Scientist: The target is a bacterial (2Fe-2S)-binding protein, and the binder is a 73-residue minibinder.
Target sequence: MNTCCTSPIETIAADKHKVNDECCLVAEKTEAPVTAKCPVSGTLSRKVQRRTVEHLIKSERRDVIENVQYYYCAEPTCEVVYFSGENVPYFTKNNVSVKVFAKEPGDDVNACYCFDWTRKRIQEELVNTGKSTASLQIAREIKAGTCACDVKNPKGECCLGDVNSAVKEIISKKSQ
Starting binder, our first reference: GSSPEEDRAFELMIEAYLEFVDRFEEMDDEEEFDRYLRRFEQFKDLVEEKHFRKFYKDYEYKRDLLRERRRRR

Here is the predicted structure of the unmutated complex.
Amino acid sequence: MNTCCTSPIETIAADKHKVNDECCLVAEKTEAPVTAKCPVSGTLSRKVQRRTVEHLIKSERRDVIENVQYYYCAEPTCEVVYFSGENVPYFTKNNVSVKVFAKEPGDDVNACYCFDWTRKRIQEELVNTGKSTASLQIAREIKAGTCACDVKNPKGECCLGDVNSAVKEIISKKSQ
Amino acid sequence: GSSPEEDRAFELMIEAYLEFVDRFEEMDDEEEFDRYLRRFEQFKDLVEEKHFRKFYKDYEYKRDLLRERRRRR
């Protein structure tokens, strides 16, 4: 109980310009930080929508998902995928229903989950034709509005960067 | 769908984004970052806002990463 400030506070129903300037008010609406550091790796991590976490976490762990802002840890050597603040359980790659591109090196891992561009598929196209069409095809799908990254991609964001990285990795290995 | 001019602008925007992502892996200079961002911002009024915003969010995140990378030195 905050005993130093007892000013009444109204739910901010009209959000735009009504500001209560009482110094003792508990902040009734705070935006979660845009980024947060992973509690294990320290890696600066971006927000991920709760619906992404709900769709990607294995069904047996969904009941421990809390109504908080989650963040996505992209650190390759870190087991954590989703985390929030103190005293909130974080989720590791074993809790996620798909293999996470940032964490897993295998050929069967999707660089793009919406359109099923695995490392293997990218590699096979490069071997068979000498070029990759993945980024162009994905870009066309994004323009057409058929991407469902918010529920299919563990990071909840566009996969173009990951696909591009996978192409570069494959080309680099072939030049050796 | 969209006009040929908008389709070409979208493709150029994607190319600019991917060039930035490739360079960003080794980037440690905020002036260089700002040059890439300014080139990307030229597409703001040439493509649908929803598409522009999708990639612009990654620039914002990567700016924070760059500043954190520099602080650790």
């Amino acid at each position: 109980m905050n005993t130093c400030c007892t000013s009444p506070i109204e739910t901010i129903a009209a959000d735009k310009h009504k500001v209560n300037d009482e110094c003792c008010l508990v902040a009734e609406k705070t935006e979660a930080p845009v980024t947060a550091k992973c509690p294990v790796s320290g890696t600066l991590s971006r927000k991920v929508q709760r619906r992404t976490v709900e769709h990607l976490i294995k069904s047996e762990r969904r009941d421990v998902i809390e109504n908080v802002q989650y963040y996505y840890c992209a650190e390759p050597t870190c087991e954590v995928v989703y985390f929030s603040g103190e005293n909130v359980p974080y989720f590791t790659k074993n809790n996620v229903s798909v293999k996470v591109f940032a964490k897993e090196p295998g050929d069967d891992v999707n660089a793009c989950y919406c359109f099923d561009w695995t490392r293997k598929r990218i590699q096979e196209e490069l071997v068979n034709t000498g070029k990759s069409t993945a980024s162009l095809q994905i870009a066309r799908e994004i323009k057409a509005g058929t991407c469902a990254c918010d529920v299919k991609n563990p990071k909840g964001e566009c996969c173009l960067g990951d696909v591009n990285s996978a192409v570069k990795e494959i080309i680099s290995k072939k030049s050796q | 769908g969209s006009s040929p001019e908008e389709d070409r602008a979208f493709e150029l925007m994607i190319e600019a984004y991917l060039e930035f992502v490739d360079r960003f892996e080794e980037m440690d200079d905020e002036e260089e970052f700002d040059r890439y961002l300014r080139r990307f911002e030229q597409f703001k009024d040439l493509v649908e806002e929803k598409h522009f915003r999708k990639f612009y969010k990654d620039y914002e995140y990567k700016r924070d990463l760059l500043r954190e990378r520099r602080r650790r030195r």
Every structure and every binding effect we discuss is computed, read from how a structure prediction model scores the interface, not measured. The first candidate carries E68D. What does that substitution do?

Colleague: It has essentially no predicted effect, so the starting design stays the reference. Binder residue 68 is on helix 3, where E68 forms a salt bridge with target K37. D68 instead contacts V34 and hydrogen-bonds to T35, while binder Y61 loses T35 and L65 loses L44. The new polar contact may offset those losses.

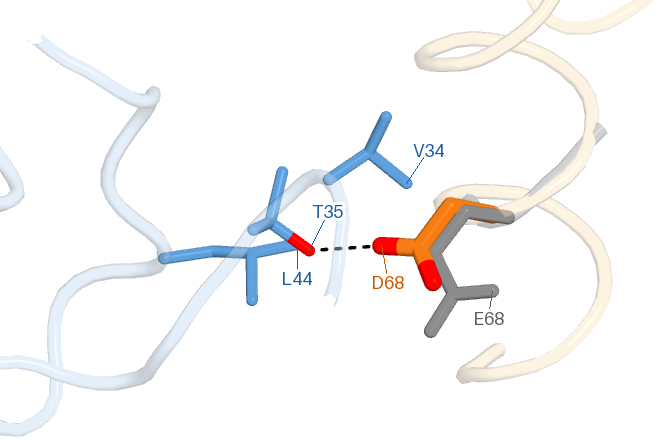
Close-up of E68D, with the old side chain in gray, the new one in orange and target residues V34, T35 and L44 in blue. Dashes in these pictures mark polar contacts in a single prediction; the text goes by what most predictions agree on, which may be fewer bonds.

Scientist: Next is D58K, also on helix 3 of the binder. How does it fare?

Colleague: The predicted effect is negative, and the reference stands. D58 makes a salt bridge with target R46. K58 loses it and rests against C158 instead; I14, F55 and Y61 on the binder each drop a contact too. A likely reason is charge: lysine cannot pair with an arginine that is also positive.

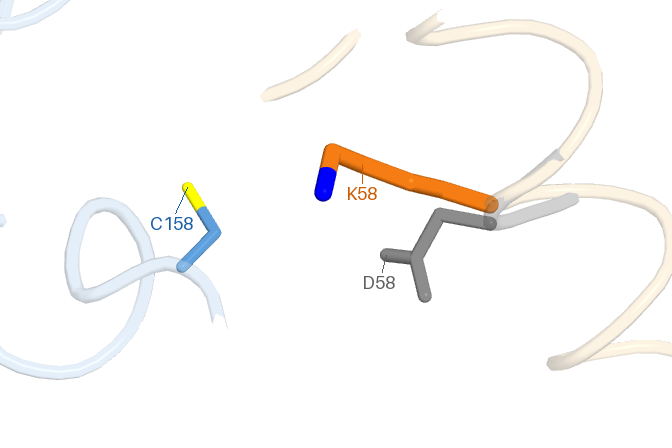
Close-up of D58K, with target residue C158.

Scientist: Now two substitutions together, K54E and L65A, both on the binder's helix 3.

Colleague: The pair ranks level with the reference, which is kept. K54 lies against target I142, whereas E54 only grazes I142 and C158. L65 covers L44, and A65 is too short to hold any steady contact. Both positions lose contact without a predicted penalty, and the contacts don't explain why.

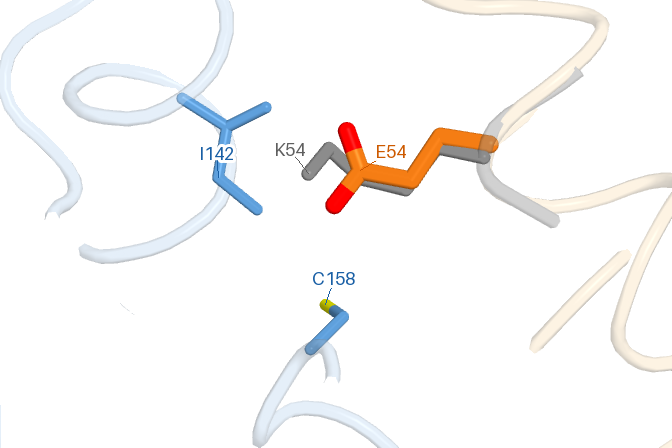
Close-up of K54E, with target residues I142 and C158.

Scientist: What about D22F, on helix 1 of the binder?

Colleague: Predicted affinity stays about where it was, so we keep the same reference. D22 touches target K168 and forms a salt bridge with it. F22 still lies against K168 but has no charge to offer. Perhaps the aromatic ring's contact with the lysine side chain makes up for the lost charge pair.

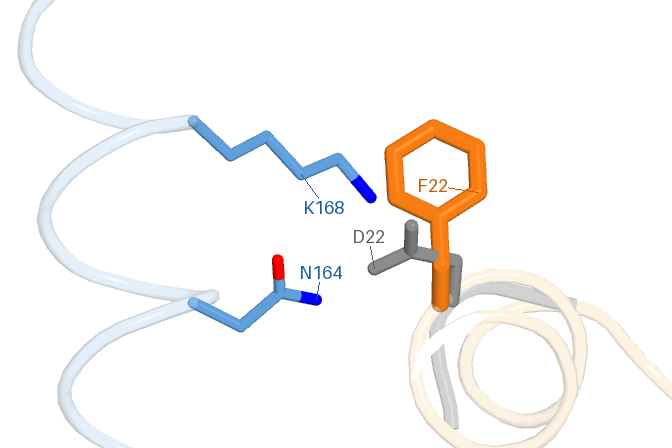
Close-up of D22F, with target residues N164 and K168.

Scientist: The same position comes up again in the next candidate, which combines D22N with K54I.

Colleague: This one ranks higher, and it becomes the new reference. N22 gives up the salt bridge with target K168 but still touches that lysine, and it gains a hydrogen bond to N164. On helix 3, I54 moves from K54's partner, I142, to C158. Asparagine suits a polar neighbor and isoleucine a less polar one, but the two substitutions arrive together, so neither can claim the gain.

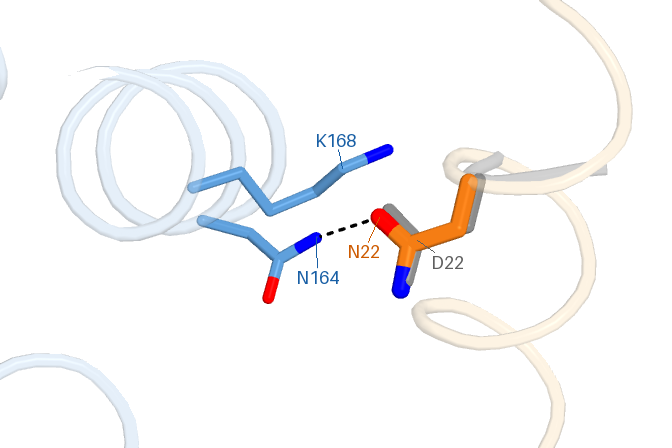
Close-up of D22N, with target residues N164 and K168.

Scientist: On that reference, take F10I on helix 1 together with L65A on helix 3.

Colleague: The combination is predicted to diminish binding by a large margin, and the reference holds. F10 lies across target A139 and K143; I10 keeps only K143. A65 has just a marginal contact with L44. E11 picks up a salt bridge with K143 and D64 reaches T35, yet D7 loses its own salt bridge with K143. The loss of aromatic surface at position 10 is a plausible cause, but this pair doesn't isolate it.

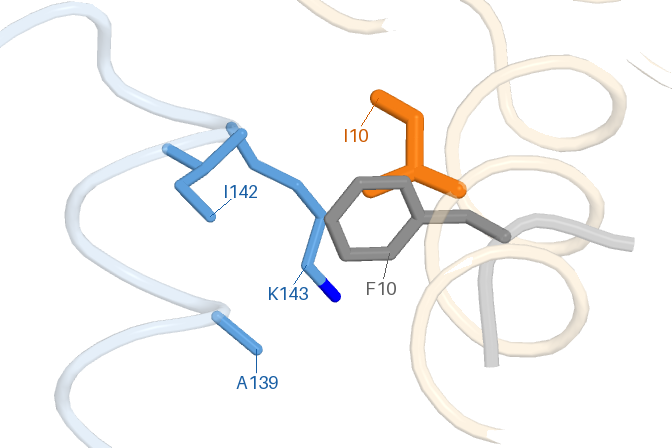
Close-up of F10I, with target residues A139, I142 and K143.

Scientist: Position 10 again, now as F10W, paired with E68L.

Colleague: By the score it is inferior, so the reference doesn't change. W10 actually gains contacts: it keeps target A139 and K143, adds I142 and hydrogen-bonds to the backbone of A139. L68, though, replaces a salt bridge with K37 by faint contacts with K37 and L44, and binder K62 ends up near R46, positive beside positive. The lost charge pair may be what costs it, though the two substitutions can't be separated.

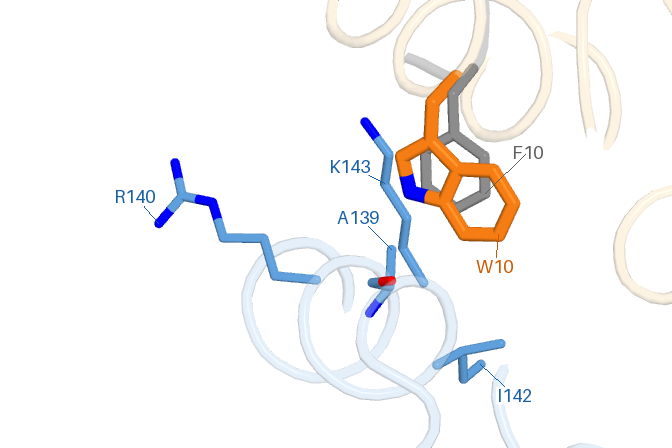
Close-up of F10W, with target residues A139, I142 and K143 among those drawn.

Scientist: E68D returns, this time on the reference that carries N22 and I54. Does the new background matter?

Colleague: Not to the ranking: the candidate comes out even, and the reference stays. The contacts do differ from the first attempt. Here D68 keeps E68's salt bridge with target K37 and also touches L44. Aspartate carries the same negative charge, which probably explains why so little changes.

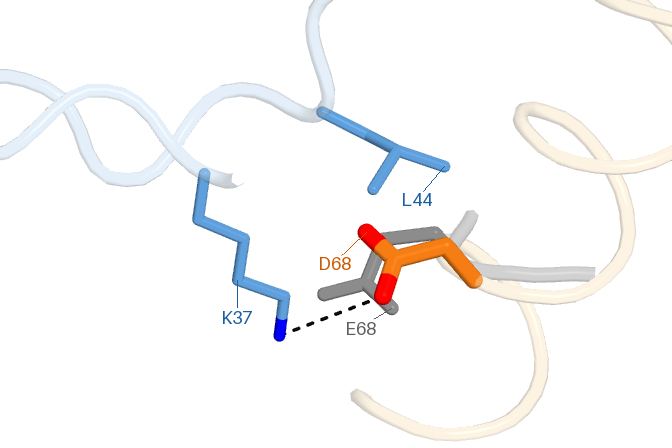
Close-up of E68D in the newer reference, with target residues K37 and L44.

Scientist: And D7E, a swap of one acid for another on the binder's helix 1?

Colleague: It makes no real difference to predicted binding, and the reference is retained. D7 forms a salt bridge with target K143, while E7 has only slight contact with that lysine. The weaker contact carries no visible cost, perhaps because the negative charge is still in the neighborhood.

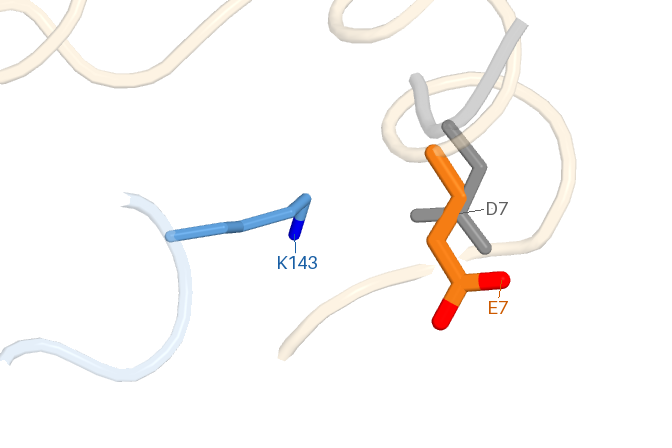
Close-up of D7E, with target residue K143.

Scientist: The next candidate has Y61F on helix 3, which removes a single hydroxyl group.

Colleague: That substitution is predicted to boost binding, and the candidate takes over as the reference. Y61 hydrogen-bonds to the backbone of target L44 and touches S45 and R46. F61 gives up the hydrogen bond but lies against T35, L44, S45 and R46. Since this is the only change, the predicted gain belongs to it; the likely reason is that broader contact by a purely nonpolar ring outweighs one hydrogen bond.

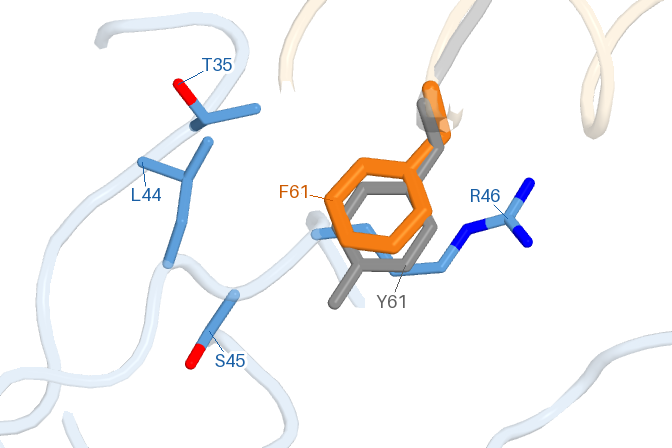
Close-up of Y61F, with target residues T35, L44, S45 and R46.

Scientist: With F61 in place, try I14V on helix 1 and F55L on helix 3 together.

Colleague: The two leave the ranking where it was, so the reference carries on. I14 touches target A139 and L160, and the smaller V14 keeps only A139. F55 covers C158 and L160, which L55 meets only lightly. H51 gains a hydrogen bond to the backbone of K143, which might compensate in part. Both new side chains are still nonpolar, so the character of the patch survives.

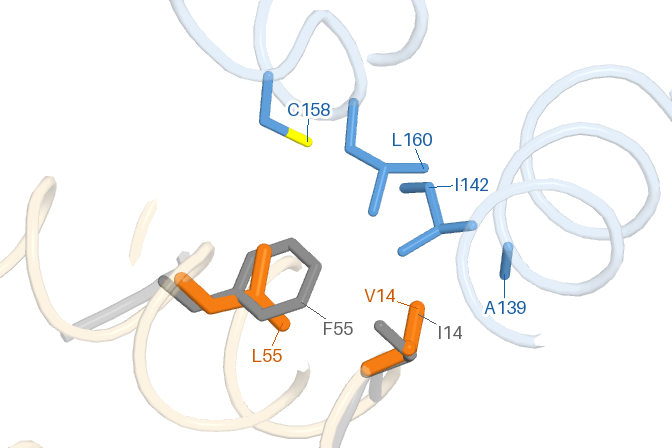
Close-up of I14V and F55L, with target residues A139, I142, C158 and L160.

Scientist: K50R is next, a positive residue for a positive residue on helix 3.

Colleague: Predicted affinity is practically unchanged, and so is the reference. K50 has no steady contact with the target, and R50 manages only a glancing one with K143 and G145. Elsewhere, N22 loses a hydrogen bond to K168. A position this close to the edge of the contact area probably has little influence, particularly when the charge is kept.

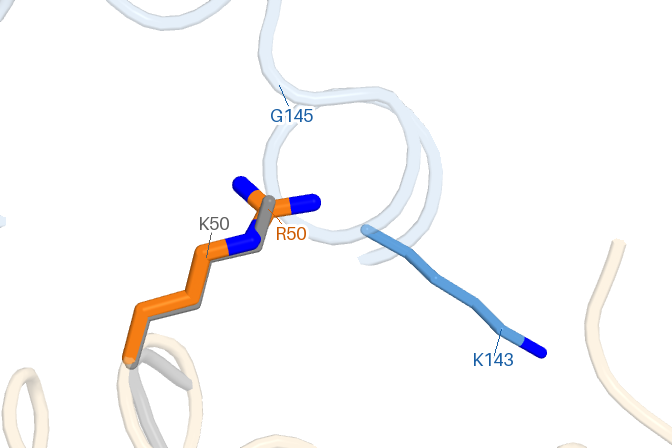
Close-up of K50R, with target residues K143 and G145.

Scientist: Then E6S on helix 1 along with R72Q near the end of helix 3.

Colleague: Together they score on a par with the reference, which remains in place. E6 has only minor contact with target K143, and S6 has the same. R72 hydrogen-bonds to the backbone of G42 but sits near K37, which is also positive; Q72 has no steady contact. Losing a hydrogen bond and an unfavorable charge pairing at once may roughly cancel out.

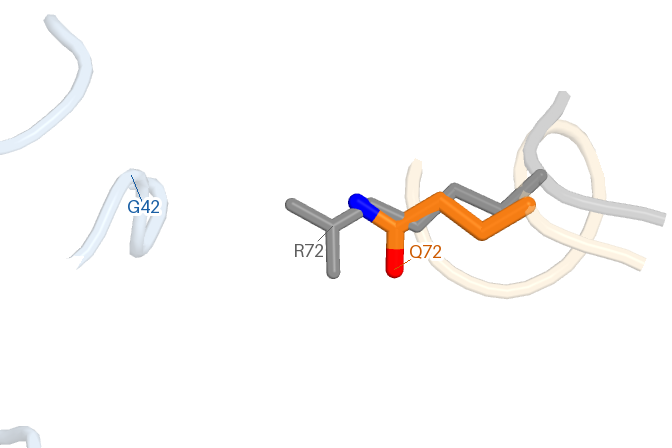
Close-up of R72Q, with target residue G42.

Scientist: What does D64E do, one acid for a longer one on helix 3?

Colleague: Nothing that shifts the ranking, so the reference is kept. D64 lightly touches target V34, T35 and L44, while E64 settles more firmly against T35 alone. One modest set of contacts replaces another and the charge is the same, which fits a neutral result.

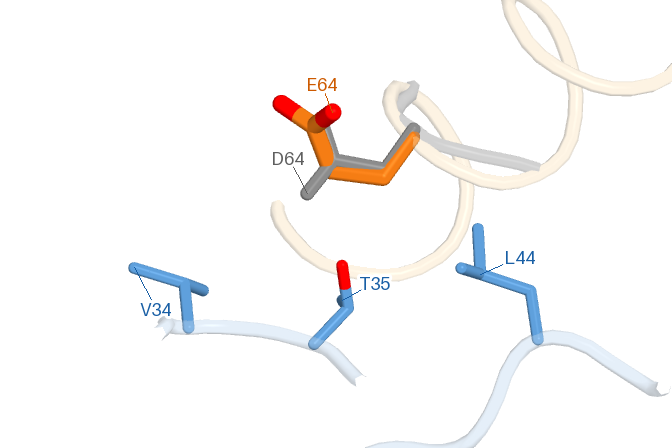
Close-up of D64E, with target residues V34, T35 and L44.

Scientist: Position 10 once more, as F10Y with nothing else changed.

Colleague: The candidate is neither superior nor inferior by the score, and the reference stays. Y10 keeps F10's contacts with target A139 and K143 and adds a hydrogen bond to the backbone of A139. Meanwhile N22 loses its hydrogen bond to K168. The one may offset the other, and the aromatic ring is preserved.

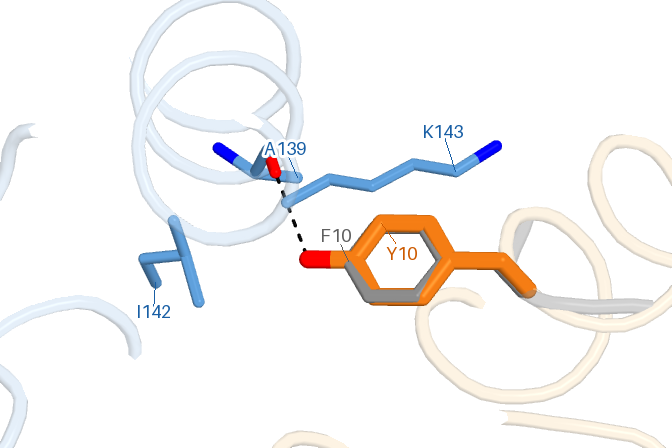
Close-up of F10Y, with target residues A139, I142 and K143.

Scientist: And D7Y, which trades an acid for an aromatic on helix 1?

Colleague: Binding is predicted to be much the same, so the reference is not replaced. D7's salt bridge with target K143 goes, and Y7 lies against that lysine instead. Binder E6 and E48 both form salt bridges with K143, while R71 comes close to K37, like charge near like. Other acids taking over the pairing with K143 probably explains the tolerance.

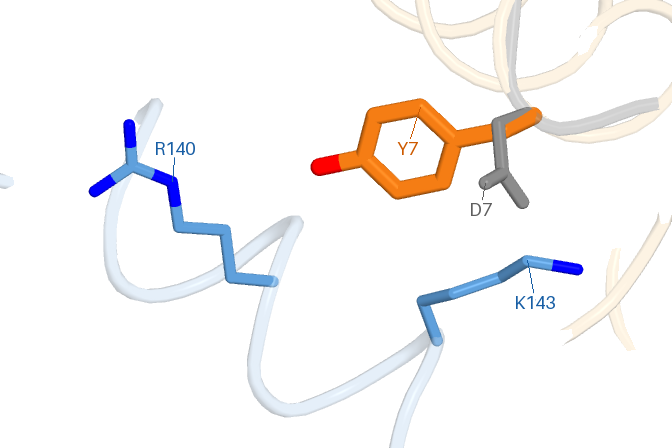
Close-up of D7Y, with target residues R140 and K143.

Scientist: So which design stands at the end, and what separates it from the start?

Colleague: The reference that gained Y61F is the overall best. It carries D22N, K54I and Y61F, ranks higher than the starting design, and its interface is predicted with confidence.
Final binder: GSSPEEDRAFELMIEAYLEFVNRFEEMDDEEEFDRYLRRFEQFKDLVEEKHFRIFYKDYEFKRDLLRERRRRR

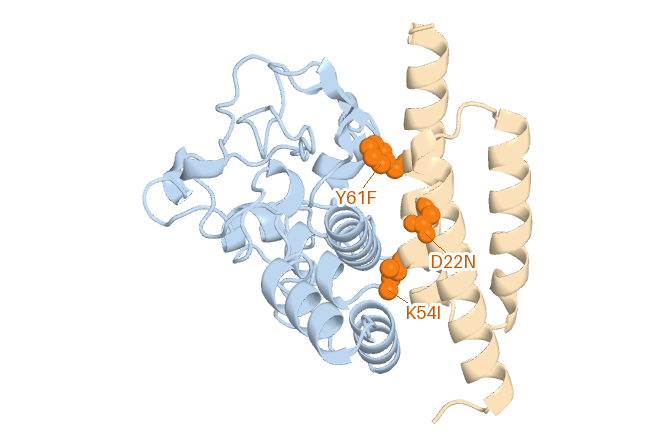
The whole final complex, with the target in pale blue, the binder in pale orange and the side chains that differ from the start as orange spheres.

Scientist: What, then, does this target want from a binder?

Colleague: The predictions favor two binder helices that pair a nonpolar center with well-placed acids. On helix 1, position 10 should keep an aromatic ring against A139 and K143: tyrosine does as well as phenylalanine, while isoleucine and tryptophan appear only in pairs that rank lower, so their own effects stay uncertain. Positions 14 and 55 want nonpolar side chains facing A139, L160 and C158, with some freedom in size. Position 61 favors phenylalanine over tyrosine, against T35, L44, S45 and R46.

Around that center the target is rich in lysine and arginine. An acid at 58 suits R46, and lysine there is the clearest thing to avoid. At 68 either acid serves near K37; leucine is doubtful, having been tested only alongside F10W. Position 7 is more forgiving, since other acids can pair with K143. Asparagine at 22, near N164 and K168, and isoleucine at 54, near C158, are favored as a pair, with their separate shares unknown.